# Changing an antibody against a PemK/MazF toxin

The target is a type II toxin-antitoxin system PemK/MazF family toxin from Alphaproteobacteria: MTFEPFDVVVLPFPYSDRLAEKRRPALVVSAAGMGASLERLWVAMITTDRDRRLFGDASIGDPDAAGLPAASIIRASKIATIELTHVVRRAGRLATADQDAARLALKACAGF

The starting design is an antibody Fv: VH: QVQLQESGPGLVKPSQTLSLTCTVSAYSTDPYLAYNWIRQHPGKGLEWIGYIFASGKTRYNPSLKSRVTISRDTSKNQFSLKLSSVTAADTAVYYCARYHTIEDDVSWGQGTTLTVSS VL: DIQMTQSPSSLSASVGDRVTITCRASQNIHNNLAWYQQKPGKVPKPLIYSASYLYSGVPSRFSGSGSGTDFTLTISSLQPEDVATYFCHQHNVSSSTFGAGTKLELK

Here is the predicted structure of the unmutated complex.
Amino acid sequence: MTFEPFDVVVLPFPYSDRLAEKRRPALVVSAAGMGASLERLWVAMITTDRDRRLFGDASIGDPDAAGLPAASIIRASKIATIELTHVVRRAGRLATADQDAARLALKACAGF
Amino acid sequence: QVQLQESGPGLVKPSQTLSLTCTVSAYSTDPYLAYNWIRQHPGKGLEWIGYIFASGKTRYNPSLKSRVTISRDTSKNQFSLKLSSVTAADTAVYYCARYHTIEDDVSWGQGTTLTVSS
Amino acid sequence: DIQMTQSPSSLSASVGDRVTITCRASQNIHNNLAWYQQKPGKVPKPLIYSASYLYSGVPSRFSGSGSGTDFTLTISSLQPEDVATYFCHQHNVSSSTFGAGTKLELK
């Protein structure tokens, strides 16, 4: 299975507190060639809109396109490297406006 | 482990509204949980009726949408199905189920038979 | 809307046989497919989610494969307790669709 930037995937997200074994939605932020050649992805955490806002958070304006049943945010400050084989499934893909918002949030967090 | 139990009248007359309730042992407001109604006609396959999320948002099977309402009462750990204008074709076993749309955990009730008969 | 076409509608097999059941989606659903087992008079039991992941307690003789539109449930060595009807199931935030089912019987 191959993934593109701004795909929303389901995987066991590392460093999520004491619930690290639970699956969570995450945003693919790495180039497609990285998954193909290195079998790795960079992902940003996705959480519900009910969580306290942090720097670099971006709201998902179209959660249905992302395959998410609830108001959700991209936490661009929480990035992880994931082995491709740990991805359970693709839930959806960000709508264009949400891709634009994610790019801005990622740029703000990355310091470029 | 969550437990779900359907309850309802067992028998409904044609043209009436079918009303079923599902009691959930630990009703969760986790926004990724979908609370479902599914039915199975005698000797047939499974038909999804609809679901309700913690937000109150509902989705319905297009073939039933004009007759279906799903609602919740979180204070009673319950969600409910109303199906209007029933006919004999609505005779089925009705199941409630809780599905976690991200973690894929699923729990089914035991089902309750509802018969539409004059 | 998404339609799920399941085949065969029924089959007979002997204990120890490898059994294959297929499901086709009317459009790309990636790997968003589940398999259920239902024995007569019982509630449907989940077997597989996301095309290939076994639910806890499901015997390892069950496996699932496929992505996109074509999916397969395989029983590597049929056991007597596997006599049941099997359903594929697609689920997304907008809708849910079951296949018509495959009734599996012993020869």

The site combines a largely nonpolar patch (target Val10, Pro25, Leu68 and Pro69) with basic residues, including target Arg23, Arg24, Arg89 and Arg90. Antibody residues are labelled heavy or light and numbered sequentially along each chain. Every structure and binding effect here is computed, not measured.

## Light Ser50 to Asp

Light Ser50, in CDR-L2, rests against target Arg89 and hydrogen bonds to it. Does an acid suit this spot?

Prediction: Computed binding drops sharply, and no reliable complex emerges. The charges look complementary, but Asp may lack room or be costly to bury.

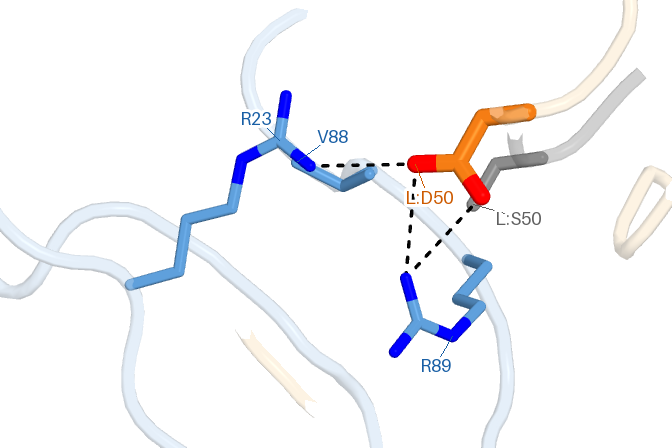
Light Ser50 to Asp near target Arg23 and Arg89, with the old side chain gray, the new one orange and the target blue. The close-ups each come from a single predicted structure, whose polar contacts are dashed; the text counts only contacts that most of the models share.

## Heavy Ile102 to Gln; light Asn32 to Gln, Ser50 to Tyr, Tyr53 to Lys

Heavy Ile102, in CDR-H3, nestles against target Val10, Arg24 and Pro25. Light Asn32 and Ser50 hydrogen bond to target Arg89, and light Tyr53 to the target Val87 backbone. What does replacing all four do?

Prediction: This is expected to be a much weaker binder. Its placement is uncertain, and no single change can be blamed.

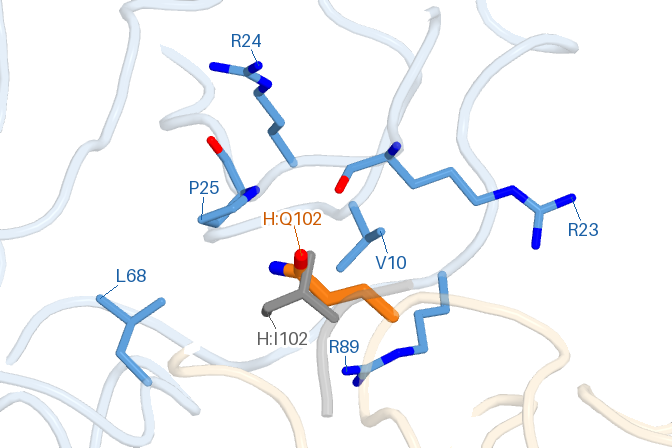
Heavy Ile102 to Gln among target Val10, Arg24 and Pro25.

## Heavy Glu103 to Asp

Heavy Glu103, in CDR-H3, leans on target Lys22. Does a shorter acid matter?

Prediction: Computed binding holds steady, so the starting design remains the current lead. Asp only grazes target Arg23, while heavy Asp104 gains a salt bridge to that arginine, perhaps offsetting the lost packing.

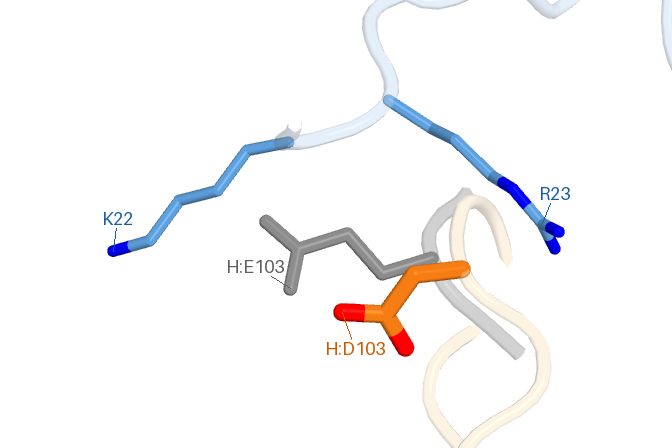
Heavy Glu103 to Asp beside target Lys22 and Arg23.

## Heavy Pro31 to His, Arg59 to Ser; light Asn32 to Asp, Ser50 to Thr

Heavy Pro31 touches target Thr48 and Ala70, heavy Arg59 forms a salt bridge with target Asp64, and both light residues hydrogen bond to target Arg89. How do their replacements fare?

Prediction: The result is a predicted loss. Heavy His31 keeps the proline's contacts, but that salt bridge and those hydrogen bonds disappear. Losing these polar links may explain the outcome.

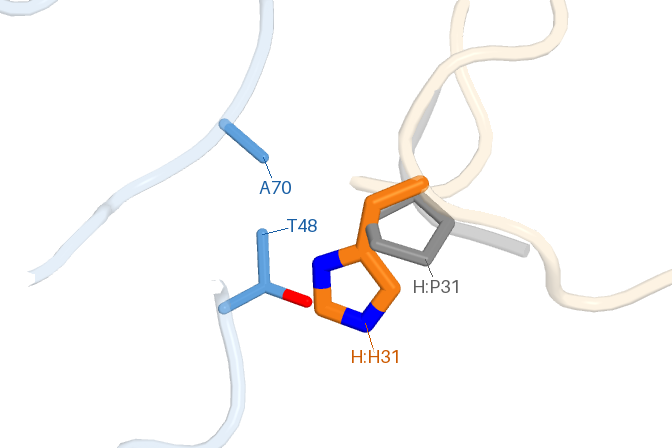
Heavy Pro31 to His beside target Thr48 and Ala70.

## Heavy Pro31 to Tyr, Asp104 to Glu; light Asn32 to Ile, Ser50 to Gly

Heavy Pro31 sits against target Thr48 and Ala70, while heavy Asp104 and both light residues make polar contacts with target Arg89. What happens when they change together?

Prediction: Computed binding falls steeply, leaving no trustworthy structure. Disturbing several partners of target Arg89 at once is a plausible cause.

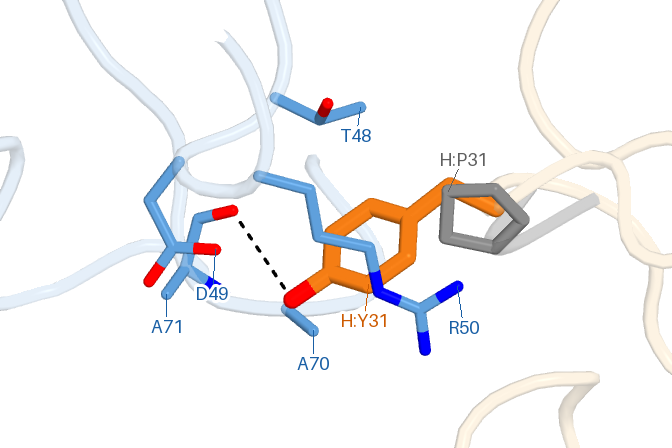
Heavy Pro31 to Tyr near target Thr48, Arg50 and Ala70.

## Heavy Ile102 to Glu

Heavy Ile102 contacts target Val10 and Pro25, but also the basic target Arg24. How does an acid do here?

Prediction: There is a large predicted loss. Glu retains only the contact with target Val10, and the backbone hydrogen bond to target Arg89 goes. This spot seems to need a hydrophobic side chain despite the positive charge nearby.

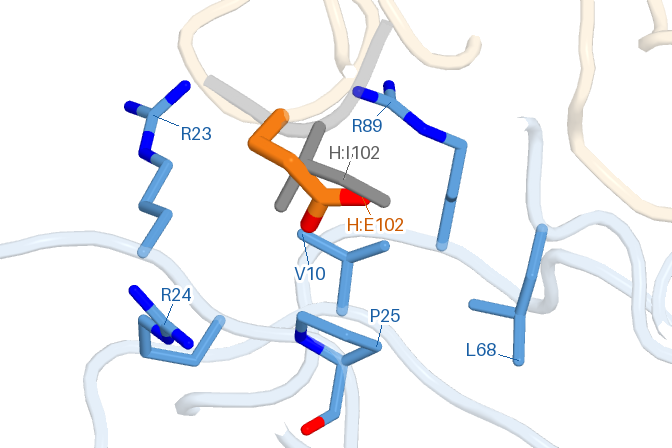
Heavy Ile102 to Glu among target Val10, Arg24 and Pro25.

## Heavy Tyr32 to His, Arg59 to Phe; light Ser50 to Lys, Tyr53 to Trp

Heavy Tyr32 covers target Pro25, Thr48 and Pro69, and heavy Arg59 pairs with target Asp64. Light Ser50 and Tyr53 line target Val87 to Arg89. Do new rings and a lysine suit these surfaces?

Prediction: A far weaker binder is expected, with no dependable binding geometry. Removing a salt bridge and putting Lys beside target Arg89 could both contribute.

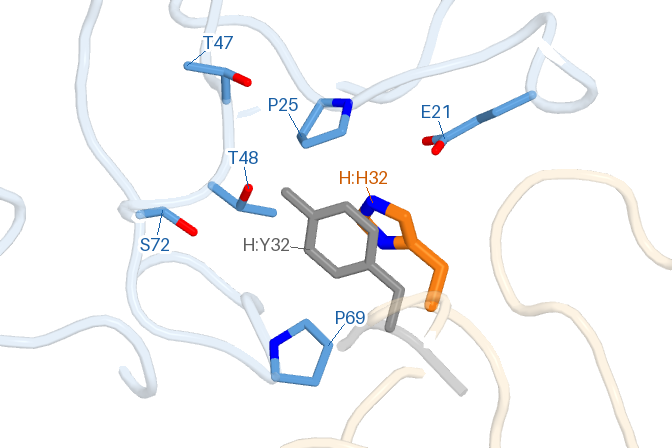
Heavy Tyr32 to His near target Pro25, Thr48 and Pro69.

## Light Tyr53 to Arg

Light Tyr53, in CDR-L2, lies against target Val88 and hydrogen bonds to the target Val87 backbone. What does Arg do in its place?

Prediction: Computed binding goes up, and this candidate becomes the current lead. Arg keeps both contacts, though it sits near the like charge of target Arg23. Heavy Asp104 gains a salt bridge to target Arg23, while light Asn32 loses its hydrogen bond to target Arg89. These mixed shifts do not clearly explain the gain.

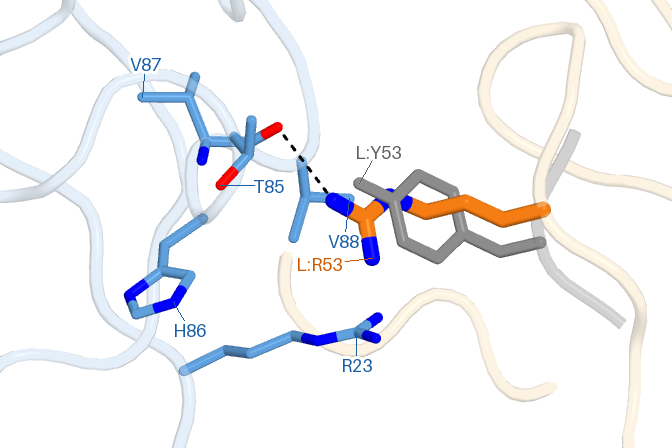
Light Tyr53 to Arg beside target Arg23, Val87 and Val88.

## Heavy Arg59 to Lys

Heavy Arg59, in CDR-H2, forms a salt bridge with target Asp64. Does the choice of basic residue matter?

Prediction: Computed binding is about level, and the change is not kept. Lys makes the same bridge, suggesting that either positive side chain serves.

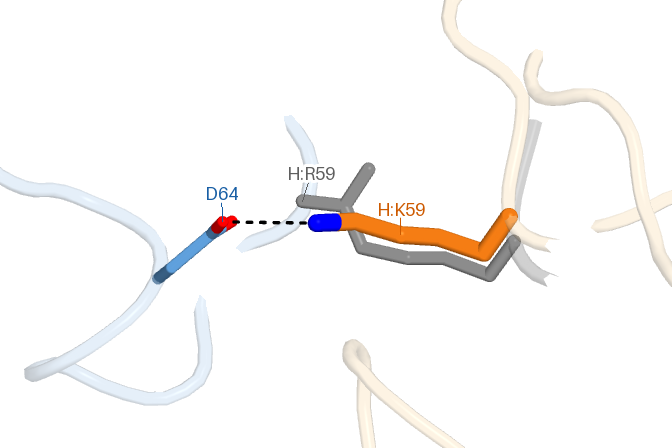
Heavy Arg59 to Lys opposite target Asp64.

## Light Ser50 to Arg

In the current lead, light Ser50 rests on target Val88. How does a long, basic side chain fare here?

Prediction: The predicted loss is large, and the antibody cannot be placed with confidence. As with Asp, crowding may be responsible, here compounded by nearby target arginines.

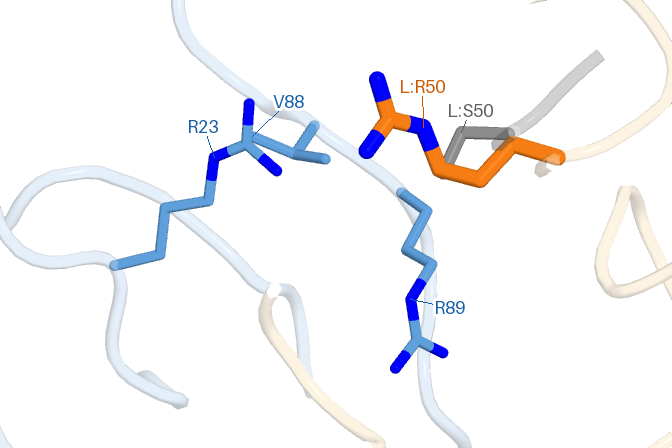
Light Ser50 to Arg near target Arg23, Val88 and Arg89.

## Heavy Tyr32 to Leu, Asp104 to Gly; light Ser50 to Leu, Arg53 to Leu

Heavy Tyr32 touches target Pro25, Thr48 and Pro69, heavy Asp104 bridges target Arg23 and Arg89, and both light residues contact target Val88. What does a less polar surface do?

Prediction: Computed binding goes far down, with no credible arrangement to inspect. Losing the acid and enlarging light Ser50 are both possible causes.

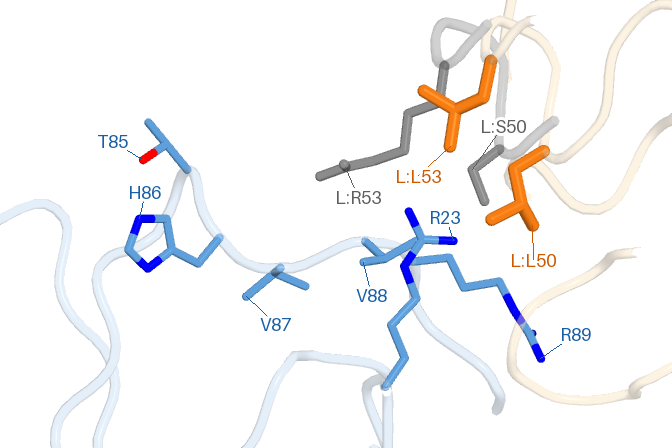
Light Arg53 to Leu and Ser50 to Leu near target Arg23, Val88 and Arg89.

## Heavy Tyr32 to Glu, Ile102 to Phe, Glu103 to Arg; light His30 to Tyr

Heavy Tyr32 and Ile102 both contact target Pro25, heavy Glu103 skims target Lys22 and Arg23, and light His30 hydrogen bonds to target Arg90. What comes of redistributing rings and charges?

Prediction: This is expected to be a stronger binder, and all four changes enter the current lead. Heavy Glu32 forms a salt bridge with target Arg24, and heavy Phe102 spans target Val10, Pro25, Leu68 and Pro69. Heavy Arg103 lies against target Lys22 despite their like charges, and light Tyr30 keeps the bond to target Arg90. Target Arg89 regains light Asn32 as a partner but loses heavy Asp104.

The new charge pair and wider nonpolar coverage are likely contributors, though neither is tested alone.

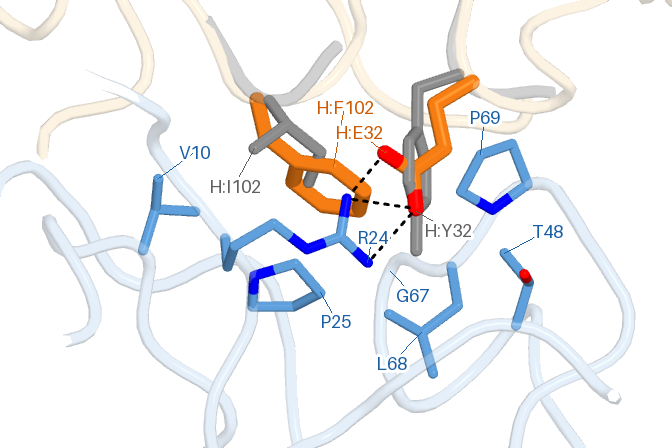
Heavy Ile102 to Phe and Tyr32 to Glu among target Val10, Arg24, Pro25, Leu68 and Pro69.

## Heavy Arg59 to Lys, revisited

Heavy Arg59 still pairs with target Asp64. Does Lys behave differently in this background?

Prediction: Expected binding is again much the same, probably because the salt bridge survives. The current lead keeps Arg.

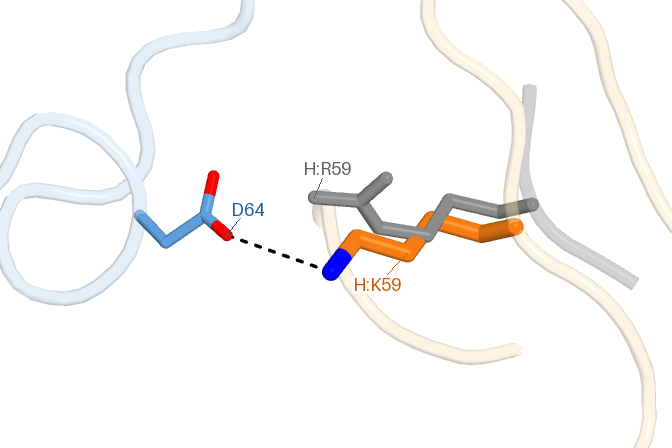
Heavy Arg59 to Lys beside target Asp64.

## Light Asn31 to Trp

Light Asn31, in CDR-L1, touches target Arg89 and hydrogen bonds to the target Val88 backbone. What does a large ring bring?

Prediction: Computed binding goes down. Trp keeps that bond and adds contacts with target Met1, Phe3 and Arg90, but neighboring light Asn32 loses its hydrogen bond to target Arg89. The bulk may disturb the local fit more than the added contact repays.

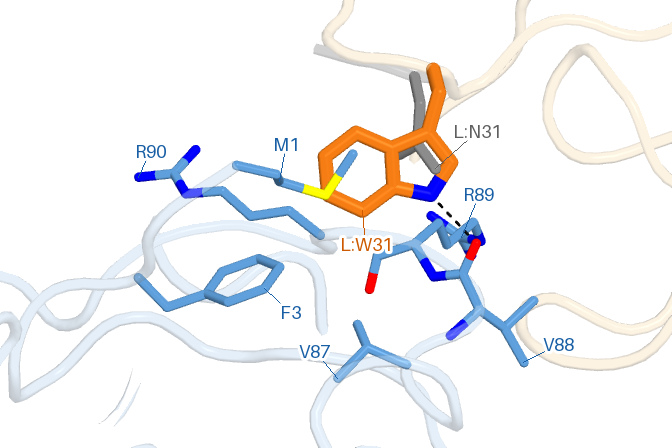
Light Asn31 to Trp near target Met1, Phe3 and Arg89.

## Light Arg53 to Tyr

Light Arg53 now rests on target Val88, close to target Arg23. What happens if the original Tyr returns?

Prediction: There is no clear predicted change, so Arg stays. Tyr also contacts target Val88, and the earlier advantage of Arg appears to depend on the surrounding sequence.

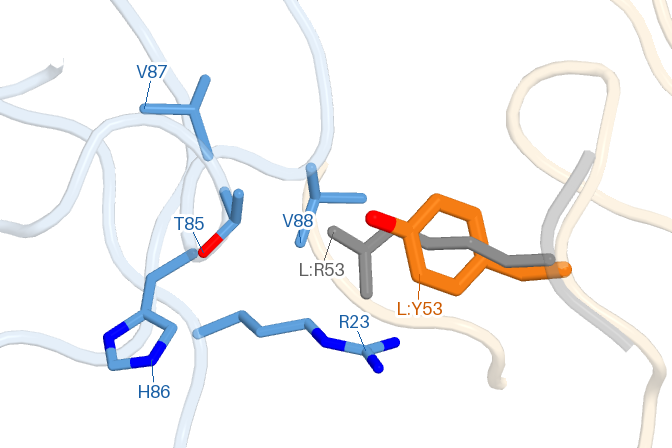
Light Arg53 to Tyr beside target Arg23 and Val88.

## Light Val93 to Ile

Light Val93, in CDR-L3, sits against target Asp64, Gly67, Leu68 and Pro69. Does an extra carbon matter?

Prediction: Computed binding hardly moves, and Val is retained. Ile touches the same residues, apparently adding little useful surface.

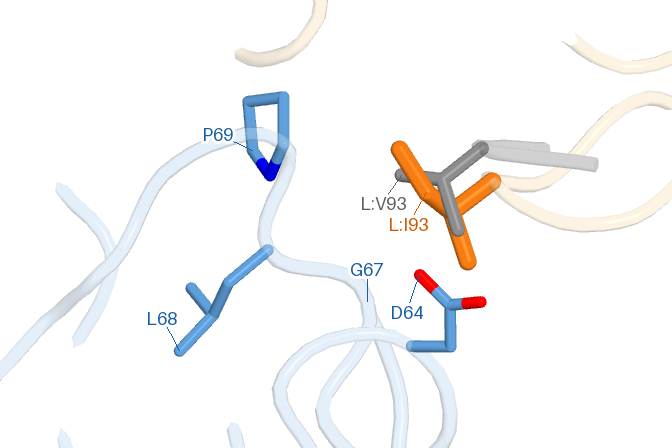
Light Val93 to Ile near target Asp64, Gly67, Leu68 and Pro69.

## Heavy Glu32 to Leu, Arg103 to Gln, Asp104 to Ala; light Tyr49 to Val

Heavy Glu32 pairs with target Arg24, and heavy Arg103 touches target Lys22. Heavy Asp104 and light Tyr49, a framework residue, both hold target Arg23. How do these uncharged replacements compare?

Prediction: The candidate is expected to be a much weaker binder. Both acids' salt bridges vanish and light Val49 makes no lasting contact, although heavy Gln103 hydrogen bonds to the target Arg23 backbone. Stripping partners from the arginine side chains probably outweighs that addition.

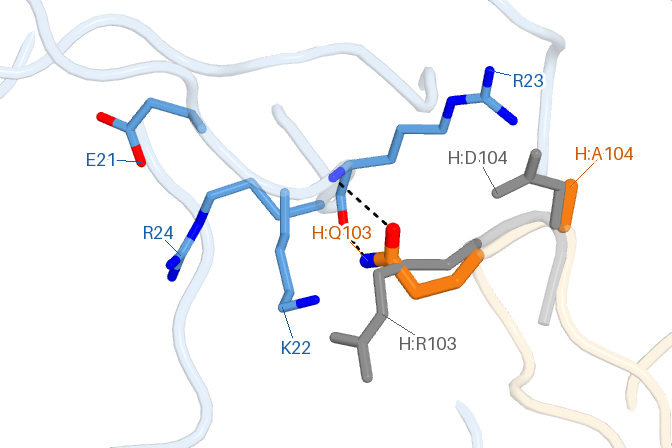
Heavy Arg103 to Gln and Asp104 to Ala near target Lys22, Arg23 and Arg24.

## Light Ser50 to Arg, revisited

Light Ser50 now only brushes target Val88 and Arg89. What does Arg do in this setting?

Prediction: A large predicted loss follows. Arg presses against both residues but approaches the positive target Arg23, which loses its contacts with light Tyr49. Crowding and repulsion are the likely causes.

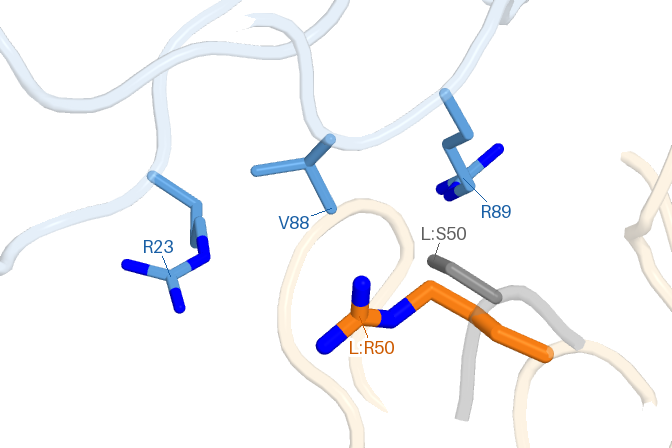
Light Ser50 to Arg among target Arg23, Val88 and Arg89.

## The final design

The best design overall carries heavy Tyr32 to Glu, Ile102 to Phe and Glu103 to Arg, plus light His30 to Tyr and Tyr53 to Arg. It is expected to be a stronger binder than the starting design, and its interface is modelled with confidence.

Final sequence: VH: QVQLQESGPGLVKPSQTLSLTCTVSAYSTDPELAYNWIRQHPGKGLEWIGYIFASGKTRYNPSLKSRVTISRDTSKNQFSLKLSSVTAADTAVYYCARYHTFRDDVSWGQGTTLTVSS VL: DIQMTQSPSSLSASVGDRVTITCRASQNIYNNLAWYQQKPGKVPKPLIYSASRLYSGVPSRFSGSGSGTDFTLTISSLQPEDVATYFCHQHNVSSSTFGAGTKLELK

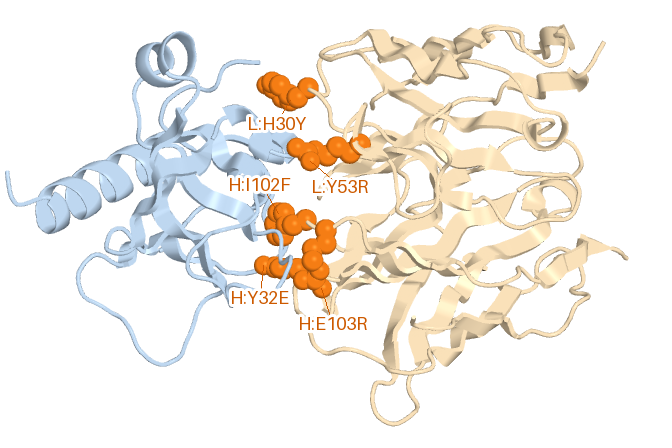
The final complex, with the target pale blue, the antibody pale orange and the changed side chains as orange spheres.

## What this target wants

The predictions favor a hydrophobic core ringed by partners for the target's arginines. At the core, heavy 102 suits Ile or Phe against target Val10 and Pro25, while heavy Phe53 and either Val or Ile at light 93 cover target Pro69.

Around it, acids at heavy 32 and 104 pair with target Arg24 and Arg23. Light Tyr49, Asn32 and Tyr30 hydrogen bond to target Arg23, Arg89 and Arg90, respectively. Either Arg or Lys at heavy 59 meets target Asp64, and in the final background light 53 accepts Arg or Tyr.

The predictions argue against an acid at heavy 102, Trp at light 31 and removing several polar partners at once. They also favor keeping the small Ser at light 50: every candidate that replaces it shows a predicted loss, including those carrying only Asp or only Arg.